Designing a minibinder against DNA topoisomerase IV from Myroides

Target, DNA topoisomerase IV from Myroides (possibly one domain of it): MKTKLLYFLPFLFIFTSCYKQERNCANFRTGKFEFVAEINGEKKVSTFIRTDSLEIETFEGKTDTATIRWVNDCEFILQKINPKTMADKKAVSMKIVTTDGNTAVFEYGYTTDARRERGTIRKTADL

Starting minibinder, 83 residues: DAELLGLDLRNASFWRLVALAMMFSDLREAREERARSGGRPTAEYRRLVRAAARLLEDLYHSDPFDPEEFRRFVERVDRVAAQ

A model of the two together, with the target as the first chain:
Amino acid sequence: MKTKLLYFLPFLFIFTSCYKQERNCANFRTGKFEFVAEINGEKKVSTFIRTDSLEIETFEGKTDTATIRWVNDCEFILQKINPKTMADKKAVSMKIVTTDGNTAVFEYGYTTDARRERGTIRKTADL
Amino acid sequence: DAELLGLDLRNASFWRLVALAMMFSDLREAREERARSGGRPTAEYRRLVRAAARLLEDLYHSDPFDPEEFRRFVERVDRVAAQ
Repeated sequence: MKTKLLYFLPFLFIFTSCYKQERNCANFRTGKFEFVAEINGEKKVSTFIRTDSLEIETFEGKTDTATIRWVNDCEFILQKINPKTMADKKAVSMKIVTTDGNTAVFEYGYTTDARRERGTIRKTADL
Repeated sequence: DAELLGLDLRNASFWRLVALAMMFSDLREAREERARSGGRPTAEYRRLVRAAARLLEDLYHSDPFDPEEFRRFVERVDRVAAQ
């Protein structure tokens, strides 16, 4: 084994670590978004606005608002304000798993349930 | 499956989509369990059917329902999962 090759290995490891970007969760903290998920074999789309403290969806001319609580840079909890059904009362955990520009894969599910489903969010505009 | 459960999936809000996703996940797992057990309704199958039925009930009501109403939801989900 050549001594000079051994000196390169630690150096390359350091550079590789410095370059790796796993996620850009900050890009998704606020903005206008589309949520896309496959449900019962069908593509479903929802659109919403996320501010520092609220997530706002207009659906069929009605506005739904939820509070946001970030538990770390890439995970947050949504709680609907003025829920109408038992399903609406449940807090939703959101975790950004990967990002690619303005597109992210995220996991979602109820905070009281360990089960998670995956969907896609696309950022369509800054606020 | 959505029609047999009395559900309209067109233009659902985010909150409704989350509940539907969880319910169909349970339904899918119930079908997989039934397939693994040669069509037998195991205890795990029954647990998954009840979980899906609870989510189906939660989509309609602002308060928990009585046990007889819940039983009807369980029967509906069981019929769909057994197809």

Every structure here, and every gain, loss or tie in binding, is a computer estimate rather than a laboratory measurement.

The site on the target is mostly strand, with a short helix and loops at its edge. Phe35, Leu78 and Met94 form a greasy patch, with Ile39, Phe59, Tyr108 and Tyr110 around it. Charge lies close by: Glu57, Lys90, Arg115 and Glu117. The binder meets this surface mainly with its first helix, where Phe14 covers the greasy patch and Arg28 pairs with the target's Glu117. Its second helix brings Asp58 to the target's Met86, Ala87 and Lys90. Each trial below makes several replacements at once in the running best, which at the outset is the starting design.

Trial 1. The replacements are Leu9 to Gly and Ala12 to Ile, in the loop before the first helix, and Phe14 to His and Ala21 to Tyr, on that helix. Predicted affinity is far lower, so the starting design remains the running best. There, Phe14 packs against the target's Phe35, Leu78 and Met94, while Leu9 rests on Lys44. The variant has no trustworthy modelled pose, so its new contacts can't be read. Histidine is more polar than phenylalanine, which probably suits the greasy patch less.

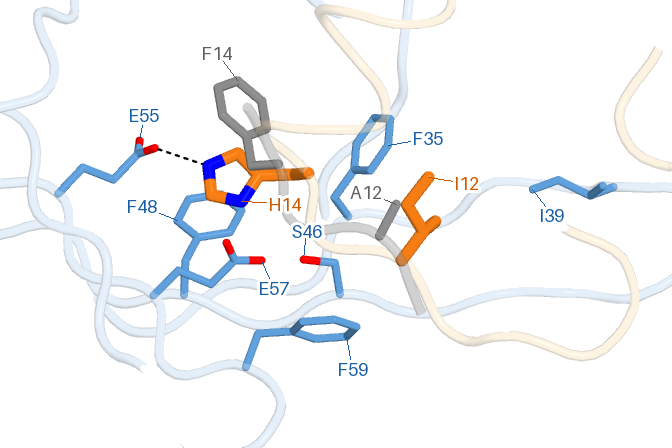
Close-up of Phe14 to His and Ala12 to Ile, with the old side chains gray, the new ones orange and target residues including Phe35, Glu57 and Phe59 blue. Each close-up shows one of several predicted models, with close polar atoms joined by dashes; the description keeps to bonds found in a majority of the models.

Trial 2. Here Asp1 becomes Glu at the chain's start, and on the first helix Phe14 becomes Asn, Phe24 becomes His and Glu29 becomes Asp. The set is predicted to bind far worse, and none of it is kept. Before the change, Phe24 packs on the target's Ile39 and Asn40, and Glu29 lies against Arg115. Afterward the model commits to no clear placement. Asparagine is small and polar, so it likely makes a poor stand-in for Phe14 on the greasy patch.

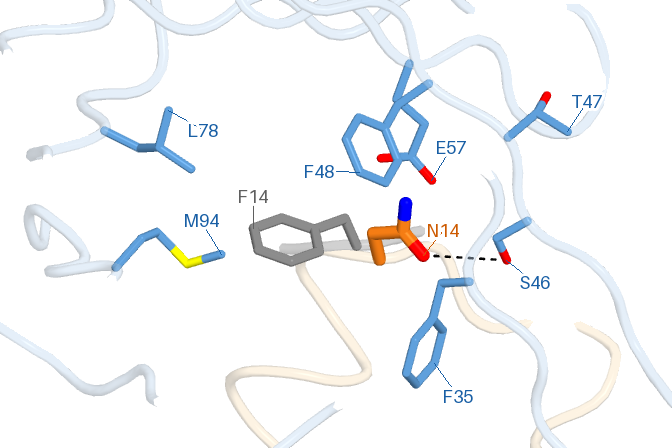
Close-up of Phe14 to Asn near the target's Phe35, Leu78 and Met94.

Trial 3. Four replacements fall along the first helix: Leu17 to Val, Leu20 to Ile, Met22 to Glu and Ser25 to Leu. Together they are predicted to be deleterious, and the running best stands. Val17 keeps Phe35 but loses the target's Ile39 and Lys44, and Ile20 loses Ile39 as well. Met22 touches Tyr108, Gly109, Tyr110 and Glu117; Glu22 keeps only Tyr110. It also sits near the target's Asp113, and that meeting of like charges may be part of the cost.

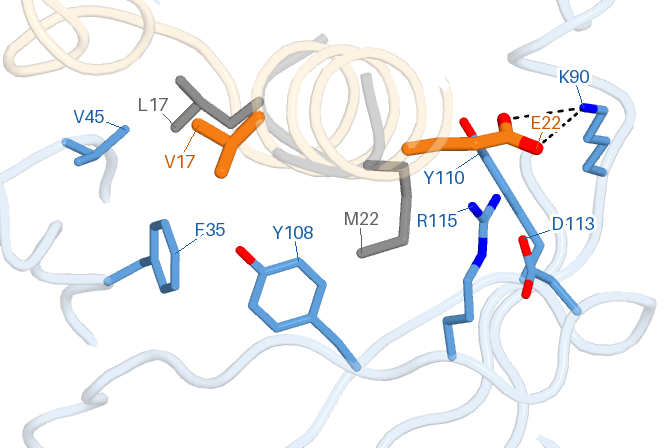
Close-up of Met22 to Glu and Leu17 to Val, with the target's Phe35, Tyr110, Asp113 and Arg115 among the residues drawn.

Trial 4. The replacements are Ser13 to His, just before the first helix, Ala21 to Gln and Ser25 to Asp on it, and Leu55 to Gln on the second helix. The set is predicted to be neutral, and the running best is left as it was. His13 still packs on the target's Phe59. Gln21 keeps Ile39 and Tyr108 and adds hydrogen bonds to Tyr108 and to the backbone of Glu38. Asp25, though, gives up Ser25's hydrogen bonds to Arg115 and Glu117, and Gln55 hardly reaches Tyr110. The polar gains at 21 perhaps offset those losses.

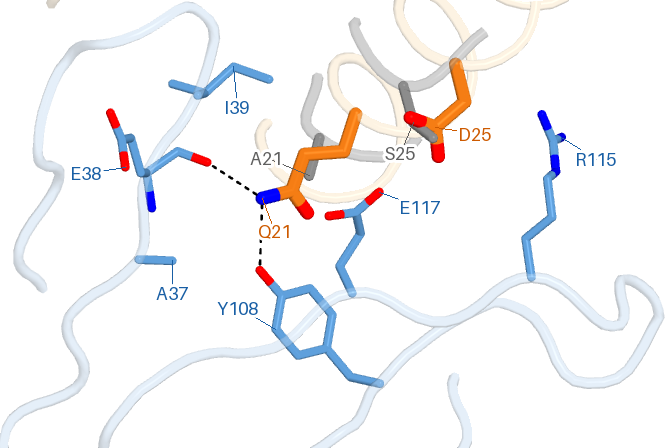
Close-up of Ala21 to Gln and Ser25 to Asp beside the target's Glu38, Tyr108, Arg115 and Glu117.

Trial 5. Ser13 becomes Glu, Asp58 on the second helix becomes Ile, and in the loop after it Ser62 becomes His and Asp63 becomes Ala. This is predicted to diminish binding greatly, and the running best is unchanged. Asp58 normally shares backbone hydrogen bonds with the target's Met86 and Ala87 and forms a salt bridge with Lys90. No reliable pose emerges for the variant. Isoleucine carries no charge, so it can't pair with Lys90, which is a plausible share of the loss.

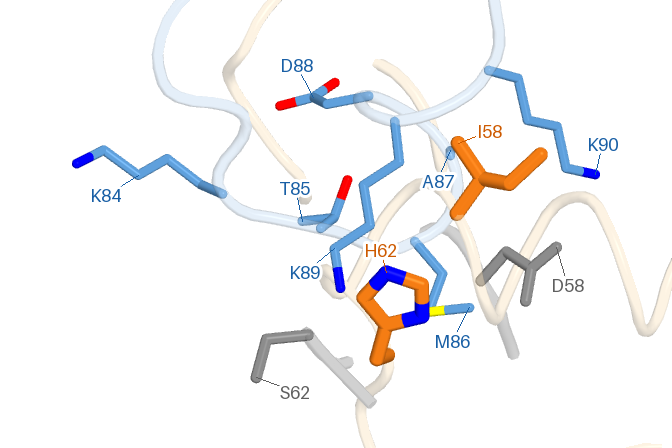
Close-up of Asp58 to Ile and Ser62 to His, the variant laid onto the earlier design's pose, near the target's Met86, Ala87, Lys89 and Lys90.

Trial 6. Ala2 becomes Lys and Asn11 becomes Ala in the leading loop, while Phe14 becomes Tyr and Ala21 becomes Val on the first helix. Predicted affinity is lower, and the running best holds its place. Tyr14 keeps the target's Phe35 and Leu78 and gains Phe48, but loses Met94. Val21 keeps its contacts and adds Glu117. Ala11 only grazes Phe59, where Asn11 packs, probably because it is smaller. The contacts don't fully account for the result.

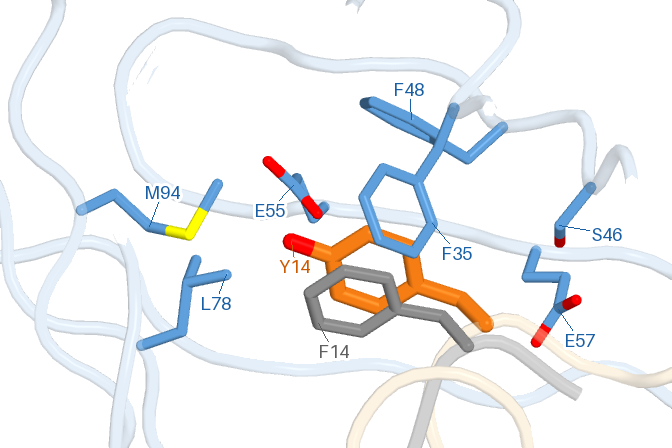
Close-up of Phe14 to Tyr near the target's Phe35, Phe48, Leu78 and Met94.

Trial 7. Asn11 becomes Gly and Ala12 becomes Leu before the first helix; on it, Leu17 becomes Arg and Met22 becomes Leu. The combination is predicted to bind far worse and is dropped. In the running best, Leu17 packs on the target's Phe35, Ile39 and Lys44, and Met22 reaches Tyr108 through Tyr110 and Glu117. The variant's pose is too uncertain to compare. Glycine has no side chain to lay on Phe59, which may matter, but the four effects can't be separated.

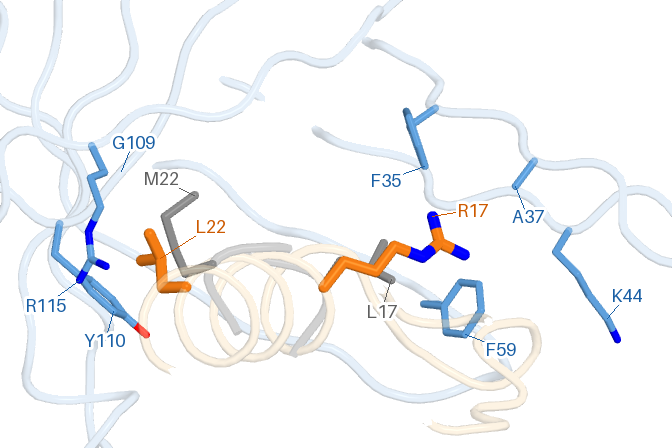
Close-up of Leu17 to Arg and Met22 to Leu near the target's Phe35, Lys44, Tyr110 and Arg115.

Trial 8. The replacements are Asp1 to Tyr, Ser25 to Gln and Arg28 to Lys on the first helix, and His61 to Glu in the loop after the second. Predicted affinity drops sharply, and the running best carries on. Gln25 packs on the target's Arg115 but loses the hydrogen bonds to Arg115 and Glu117. Lys28 loses the salt bridge with Glu117, and Glu61 loses its backbone pairing with Met86. Lysine has arginine's charge, so its different shape is a likelier culprit at 28.

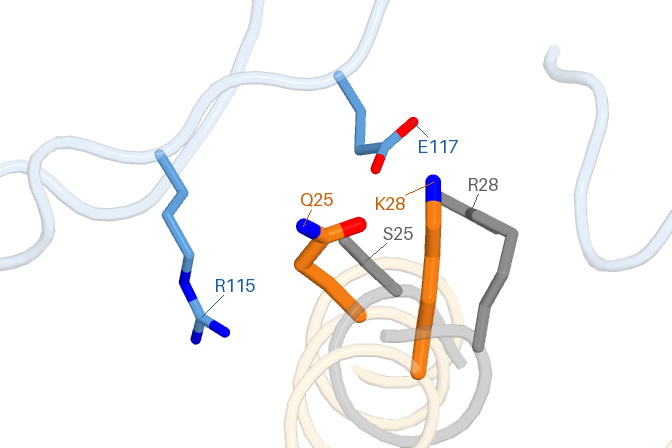
Close-up of Ser25 to Gln and Arg28 to Lys beside the target's Arg115 and Glu117.

Trial 9. Asn11 becomes Tyr in the leading loop, Phe14 becomes Leu and Ala21 becomes Ile on the first helix, and Ser62 becomes Thr in the later loop. The set is predicted to be strongly deleterious, and nothing is carried forward. Ser62 starts with a backbone hydrogen bond to the target's Lys89, and Ala21 with packing on Ile39 and Tyr108. What replaces these is unclear, since the model finds no dependable pose. Leucine is greasy but has no aromatic ring, which may leave the patch under Phe14 less well covered.

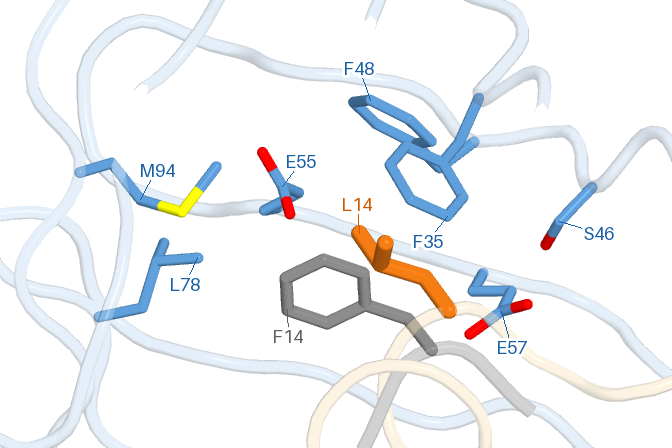
Close-up of Phe14 to Leu near the target's Phe35, Phe48, Leu78 and Met94.

Trial 10. Ser13 becomes Phe beside the first helix, Arg28 on it becomes His, and His61 and Ser62 in the later loop become Gln and His. Predicted binding is far weaker, and the running best remains. Ser13 lies on the target's Phe59, Arg28 pairs with Glu117, and His61 and Ser62 bond to Met86 and Lys89 through the binder's backbone. The variant can't be placed with confidence. Histidine is shorter than arginine and less dependably charged, so the Glu117 pairing probably suffers.

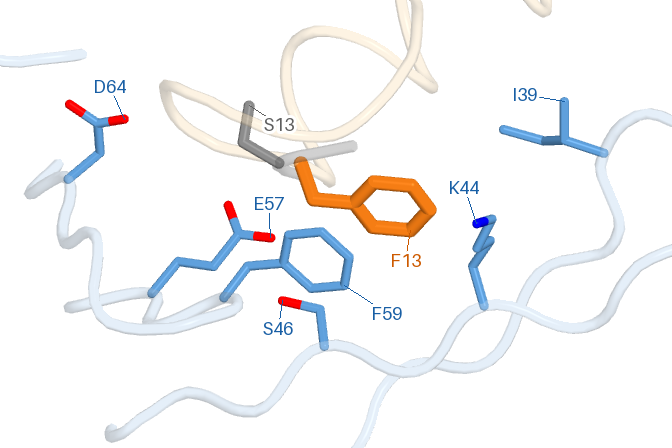
Close-up of Ser13 to Phe near the target's Ser46, Glu57, Phe59 and Asp64.

Trial 11. All four replacements lie on the first helix: Phe14 to Leu, Ala19 to Tyr, Phe24 to Leu and Glu29 to Gln. They are predicted to diminish binding severely, and the running best is retained. Ala19 makes a backbone hydrogen bond to the target's Tyr110, and Phe24 covers Ile39 and Asn40. No firm pose shows what becomes of them. Tyrosine is much bulkier than alanine, and may crowd position 19, where the helix comes close to the target.

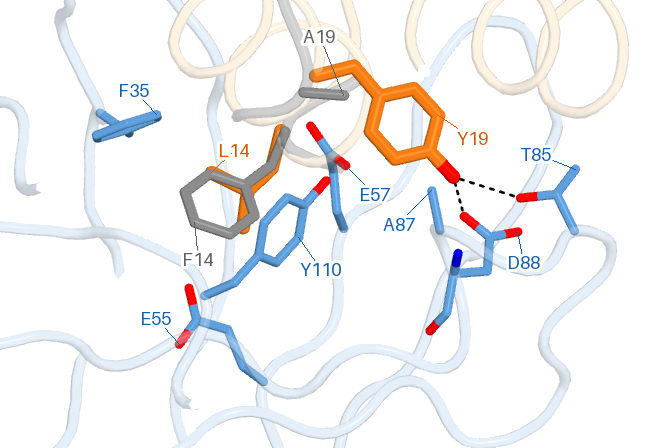
Close-up of Phe14 to Leu and Ala19 to Tyr, with the target's Phe35, Glu57, Ala87 and Tyr110 among the residues drawn.

Trial 12. Asn11 becomes Lys and Ala12 becomes Phe before the first helix, Val18 on it becomes Ile, and Leu59 on the second helix becomes Val. This is predicted to bind far worse, so it goes no further. Ile18 keeps the target's Tyr108 but exchanges Tyr110 for Val92, and Lys11 just grazes Phe59 and Glu60. Nearby, Phe14 loses Leu78, while Leu17 and Ala21 lose Ile39. The added bulk may disturb the helix's fit, though the contacts don't say which replacement is responsible.

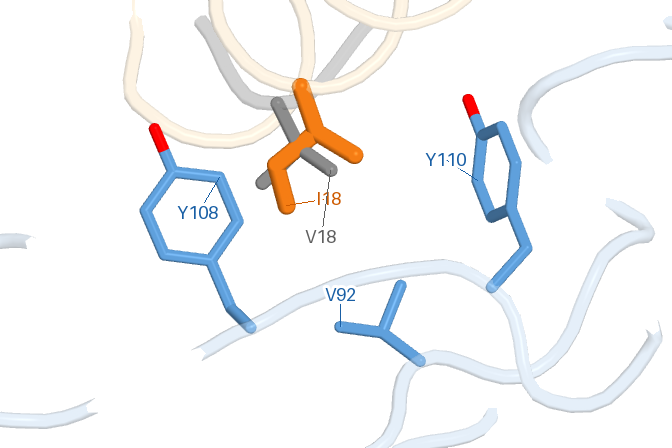
Close-up of Val18 to Ile near the target's Val92, Tyr108 and Tyr110.

Trial 13. Phe14 becomes Thr, Ala19 becomes Ile and Ser25 becomes Phe on the first helix, and Leu59 becomes Gln on the second. Predicted affinity is far lower; the running best is still the starting design. Thr14 hydrogen-bonds to the target's Glu57 but abandons Phe35, Leu78 and Met94. Ile19 loses the backbone bond to Tyr110, and Arg28 its salt bridge with Glu117. Threonine is probably too small to cover the greasy patch.

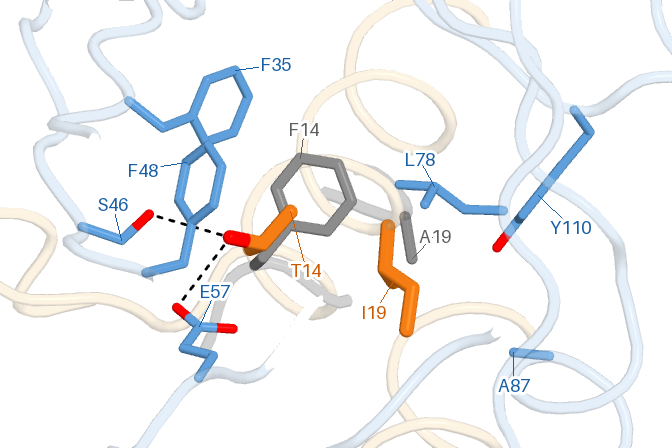
Close-up of Phe14 to Thr and Ala19 to Ile near the target's Phe35, Glu57, Leu78 and Tyr110.

Trial 14. Leu17 on the first helix becomes Arg, Leu55 and Tyr60 on the second become Tyr and Asp, and His61 just after it becomes Gln. The set is predicted to bind better, and all four replacements enter the running best. Tyr55 keeps the target's Tyr110 and adds Ala87 and a hydrogen bond to Lys90; a side chain both aromatic and polar plausibly suits that spot. Elsewhere contacts thin out: Arg17 scarcely touches Phe35, and Gln61 loses the backbone pairing with Met86. Position 60 has no steady contact before or after.

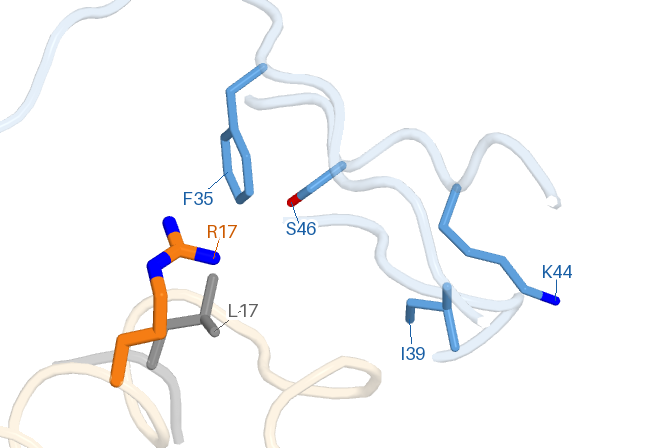
Close-up of Leu17 to Arg near the target's Phe35, Ile39, Lys44 and Ser46.

Trial 15. Arg10 becomes Glu in the leading loop, Arg17 returns to Leu, Val18 becomes Ile, and Asp58 on the second helix becomes Glu. Predicted affinity is far lower, and the running best keeps Arg17 and Asp58. Leu17 packs on the target's Lys44, and Ile18 even gains Phe35 and Val92. Glu58 forms a salt bridge with Lys90 but loses Asp58's hydrogen bonds to the backbone of Met86 and Ala87. Its charge is the same, so its extra length is the likelier problem there.

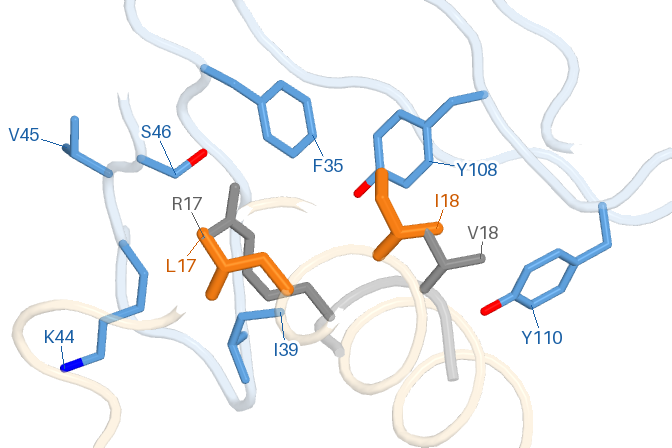
Close-up of Arg17 to Leu and Val18 to Ile near the target's Phe35, Lys44, Tyr108 and Tyr110.

Trial 16. Arg10 becomes Glu, Ala12 becomes Phe and Ser13 becomes Asp ahead of the first helix, and Ala19 on it becomes Leu. These are predicted to be strongly deleterious, and the running best is untouched. Glu10 packs on the target's Lys44, but Leu19 trades the backbone bond to Tyr110 for packing on Ala87, and Tyr55 loses Ala87 and Lys90. Asp13 still lies on Phe59, yet close to Glu57 and Asp64, where like charges probably repel.

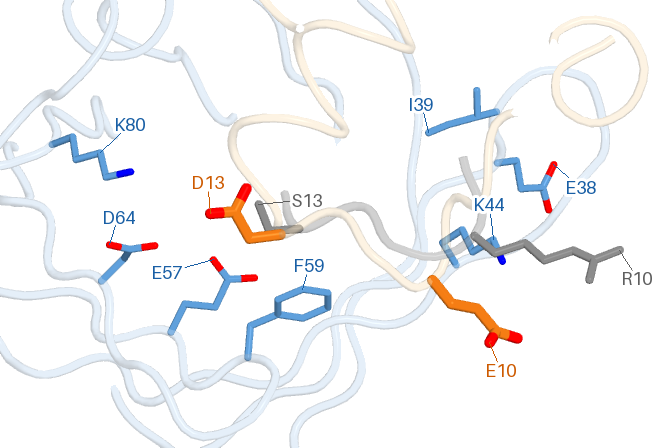
Close-up of Ser13 to Asp and Arg10 to Glu near the target's Lys44, Glu57, Phe59 and Asp64.

Trial 17. Three loop residues change, Arg10 to Tyr, Asn11 to Leu and Ser13 to Val, along with Phe14 to Trp at the start of the first helix. The set is predicted to bind far worse and is set aside. In the running best, Phe14 packs on the target's Val92, Met94 and Tyr108, and Asn11 touches Phe59 and hydrogen-bonds to Glu60. The variant yields no pose worth reading. Leucine's side chain can't form a hydrogen bond, so the link to Glu60 is probably lost.

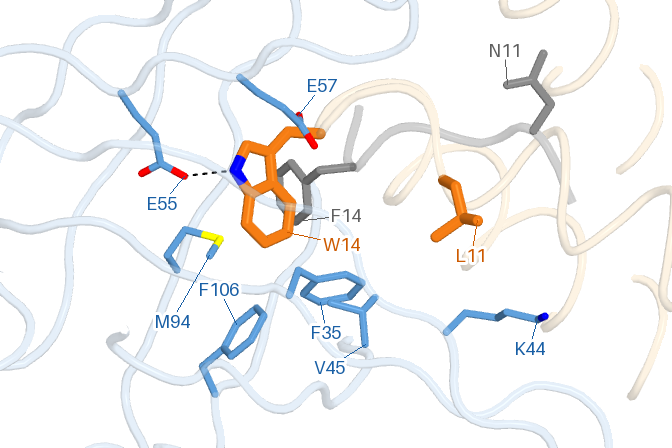
Close-up of Phe14 to Trp and Asn11 to Leu near the target's Phe35, Lys44, Glu57 and Met94.

Trial 18. Arg10 becomes Val and Ala12 becomes Met in the leading loop, and on the first helix Phe14 and Met22 both become Tyr. Predicted affinity falls a long way, and the running best survives. The pose shifts. Val10 gains the target's Phe35, Ala37, Lys44 and Val45, Tyr14 hydrogen-bonds to Glu55, and Tyr22 bonds to the backbone of Tyr110 and Arg115. Against that, Phe14's backbone bond to Glu57 and Tyr55's packing on Ala87 disappear. The contacts don't explain so large a drop.

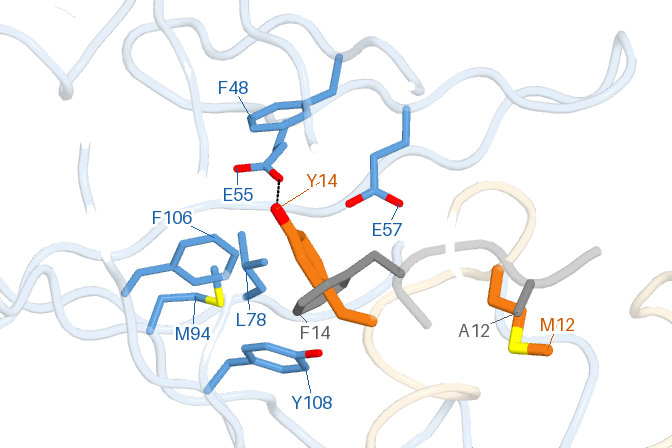
Close-up of Phe14 to Tyr and Ala12 to Met near the target's Glu55, Leu78, Met94 and Tyr108.

Trial 19. Ala12 becomes Leu in the leading loop, Trp15 becomes Pro at the start of the first helix, Leu59 becomes Ile on the second, and Ser62 becomes Glu after it. Predicted affinity is higher, and this becomes the running best. The pose shifts again. Leu12 now packs on the target's Phe59. Pro15 gives up Asp64, Ala66, Leu78 and Lys80, but keeps Val92 and gains Asp88 and a backbone bond to Tyr110. Ile59 gains a backbone bond to Thr85. Glu62 brushes Lys84 and Lys89, where its negative charge is probably welcome.

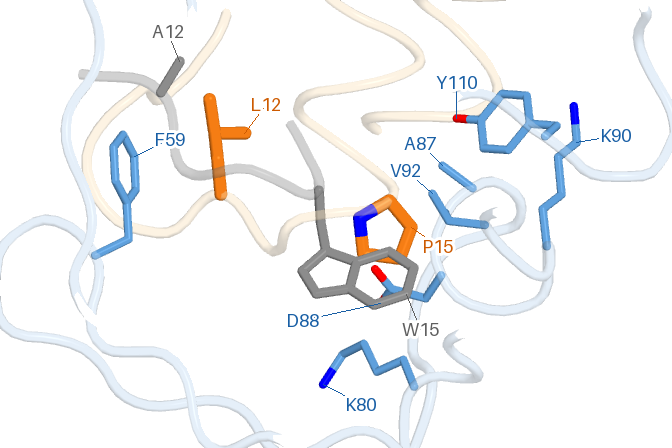
Close-up of Trp15 to Pro and Ala12 to Leu near the target's Phe59, Asp88, Val92 and Tyr110.

The running best from trial 19 is the overall best, and is predicted to bind far better than the starting design. In its modelled interface, Phe14 spans the target's Phe35, Leu78, Val92, Met94 and Tyr108. Arg17 now forms a salt bridge with Glu57, and Tyr55 hydrogen-bonds to Asp113 and Arg115.

Overall best design: DAELLGLDLRNLSFPRRVALAMMFSDLREAREERARSGGRPTAEYRRLVRAAARYLEDIDQEDPFDPEEFRRFVERVDRVAAQ

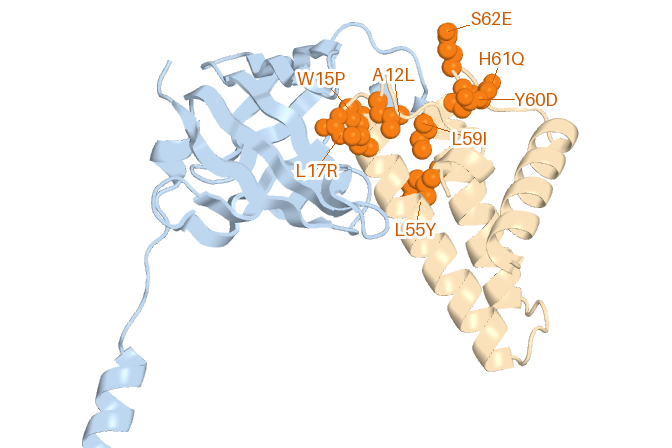
The whole final complex, target pale blue and binder pale orange, with the side chains that differ from the start as orange spheres.

What does this target want from a binder? Replacements always came in groups, so these lessons describe what the predictions favor, not proven causes.

They favor phenylalanine at position 14, over the target's greasy patch. His, Asn, Thr, Leu, Tyr and Trp all appear only in sets that lose. Position 19 seems to want something small: Ala19 keeps a backbone bond to Tyr110, and Tyr, Ile and Leu all come with large losses. Val18 also looks best left alone, since Ile fails twice in company.

On the second helix, position 58 calls for a short acid. Asp58 meets Met86, Ala87 and Lys90, and neither Ile nor the longer Glu fares well. Position 55 favors tyrosine, aromatic and polar at once, while Gln there belongs to a neutral set. At 62, near the target's lysines, Glu arrives with a gain, and His and Thr with losses.

Some positions stay open. Arg17 belongs to one losing set and one winning set, and ends up paired with Glu57. Leu12 has the same mixed history, and Pro15 is tried only once.

What to avoid is clearer in outline: polar or undersized residues on the greasy patch, bulk at position 19, and acids beside the target's own, as with Asp13 near Glu57 and Asp64 or Glu22 near Asp113.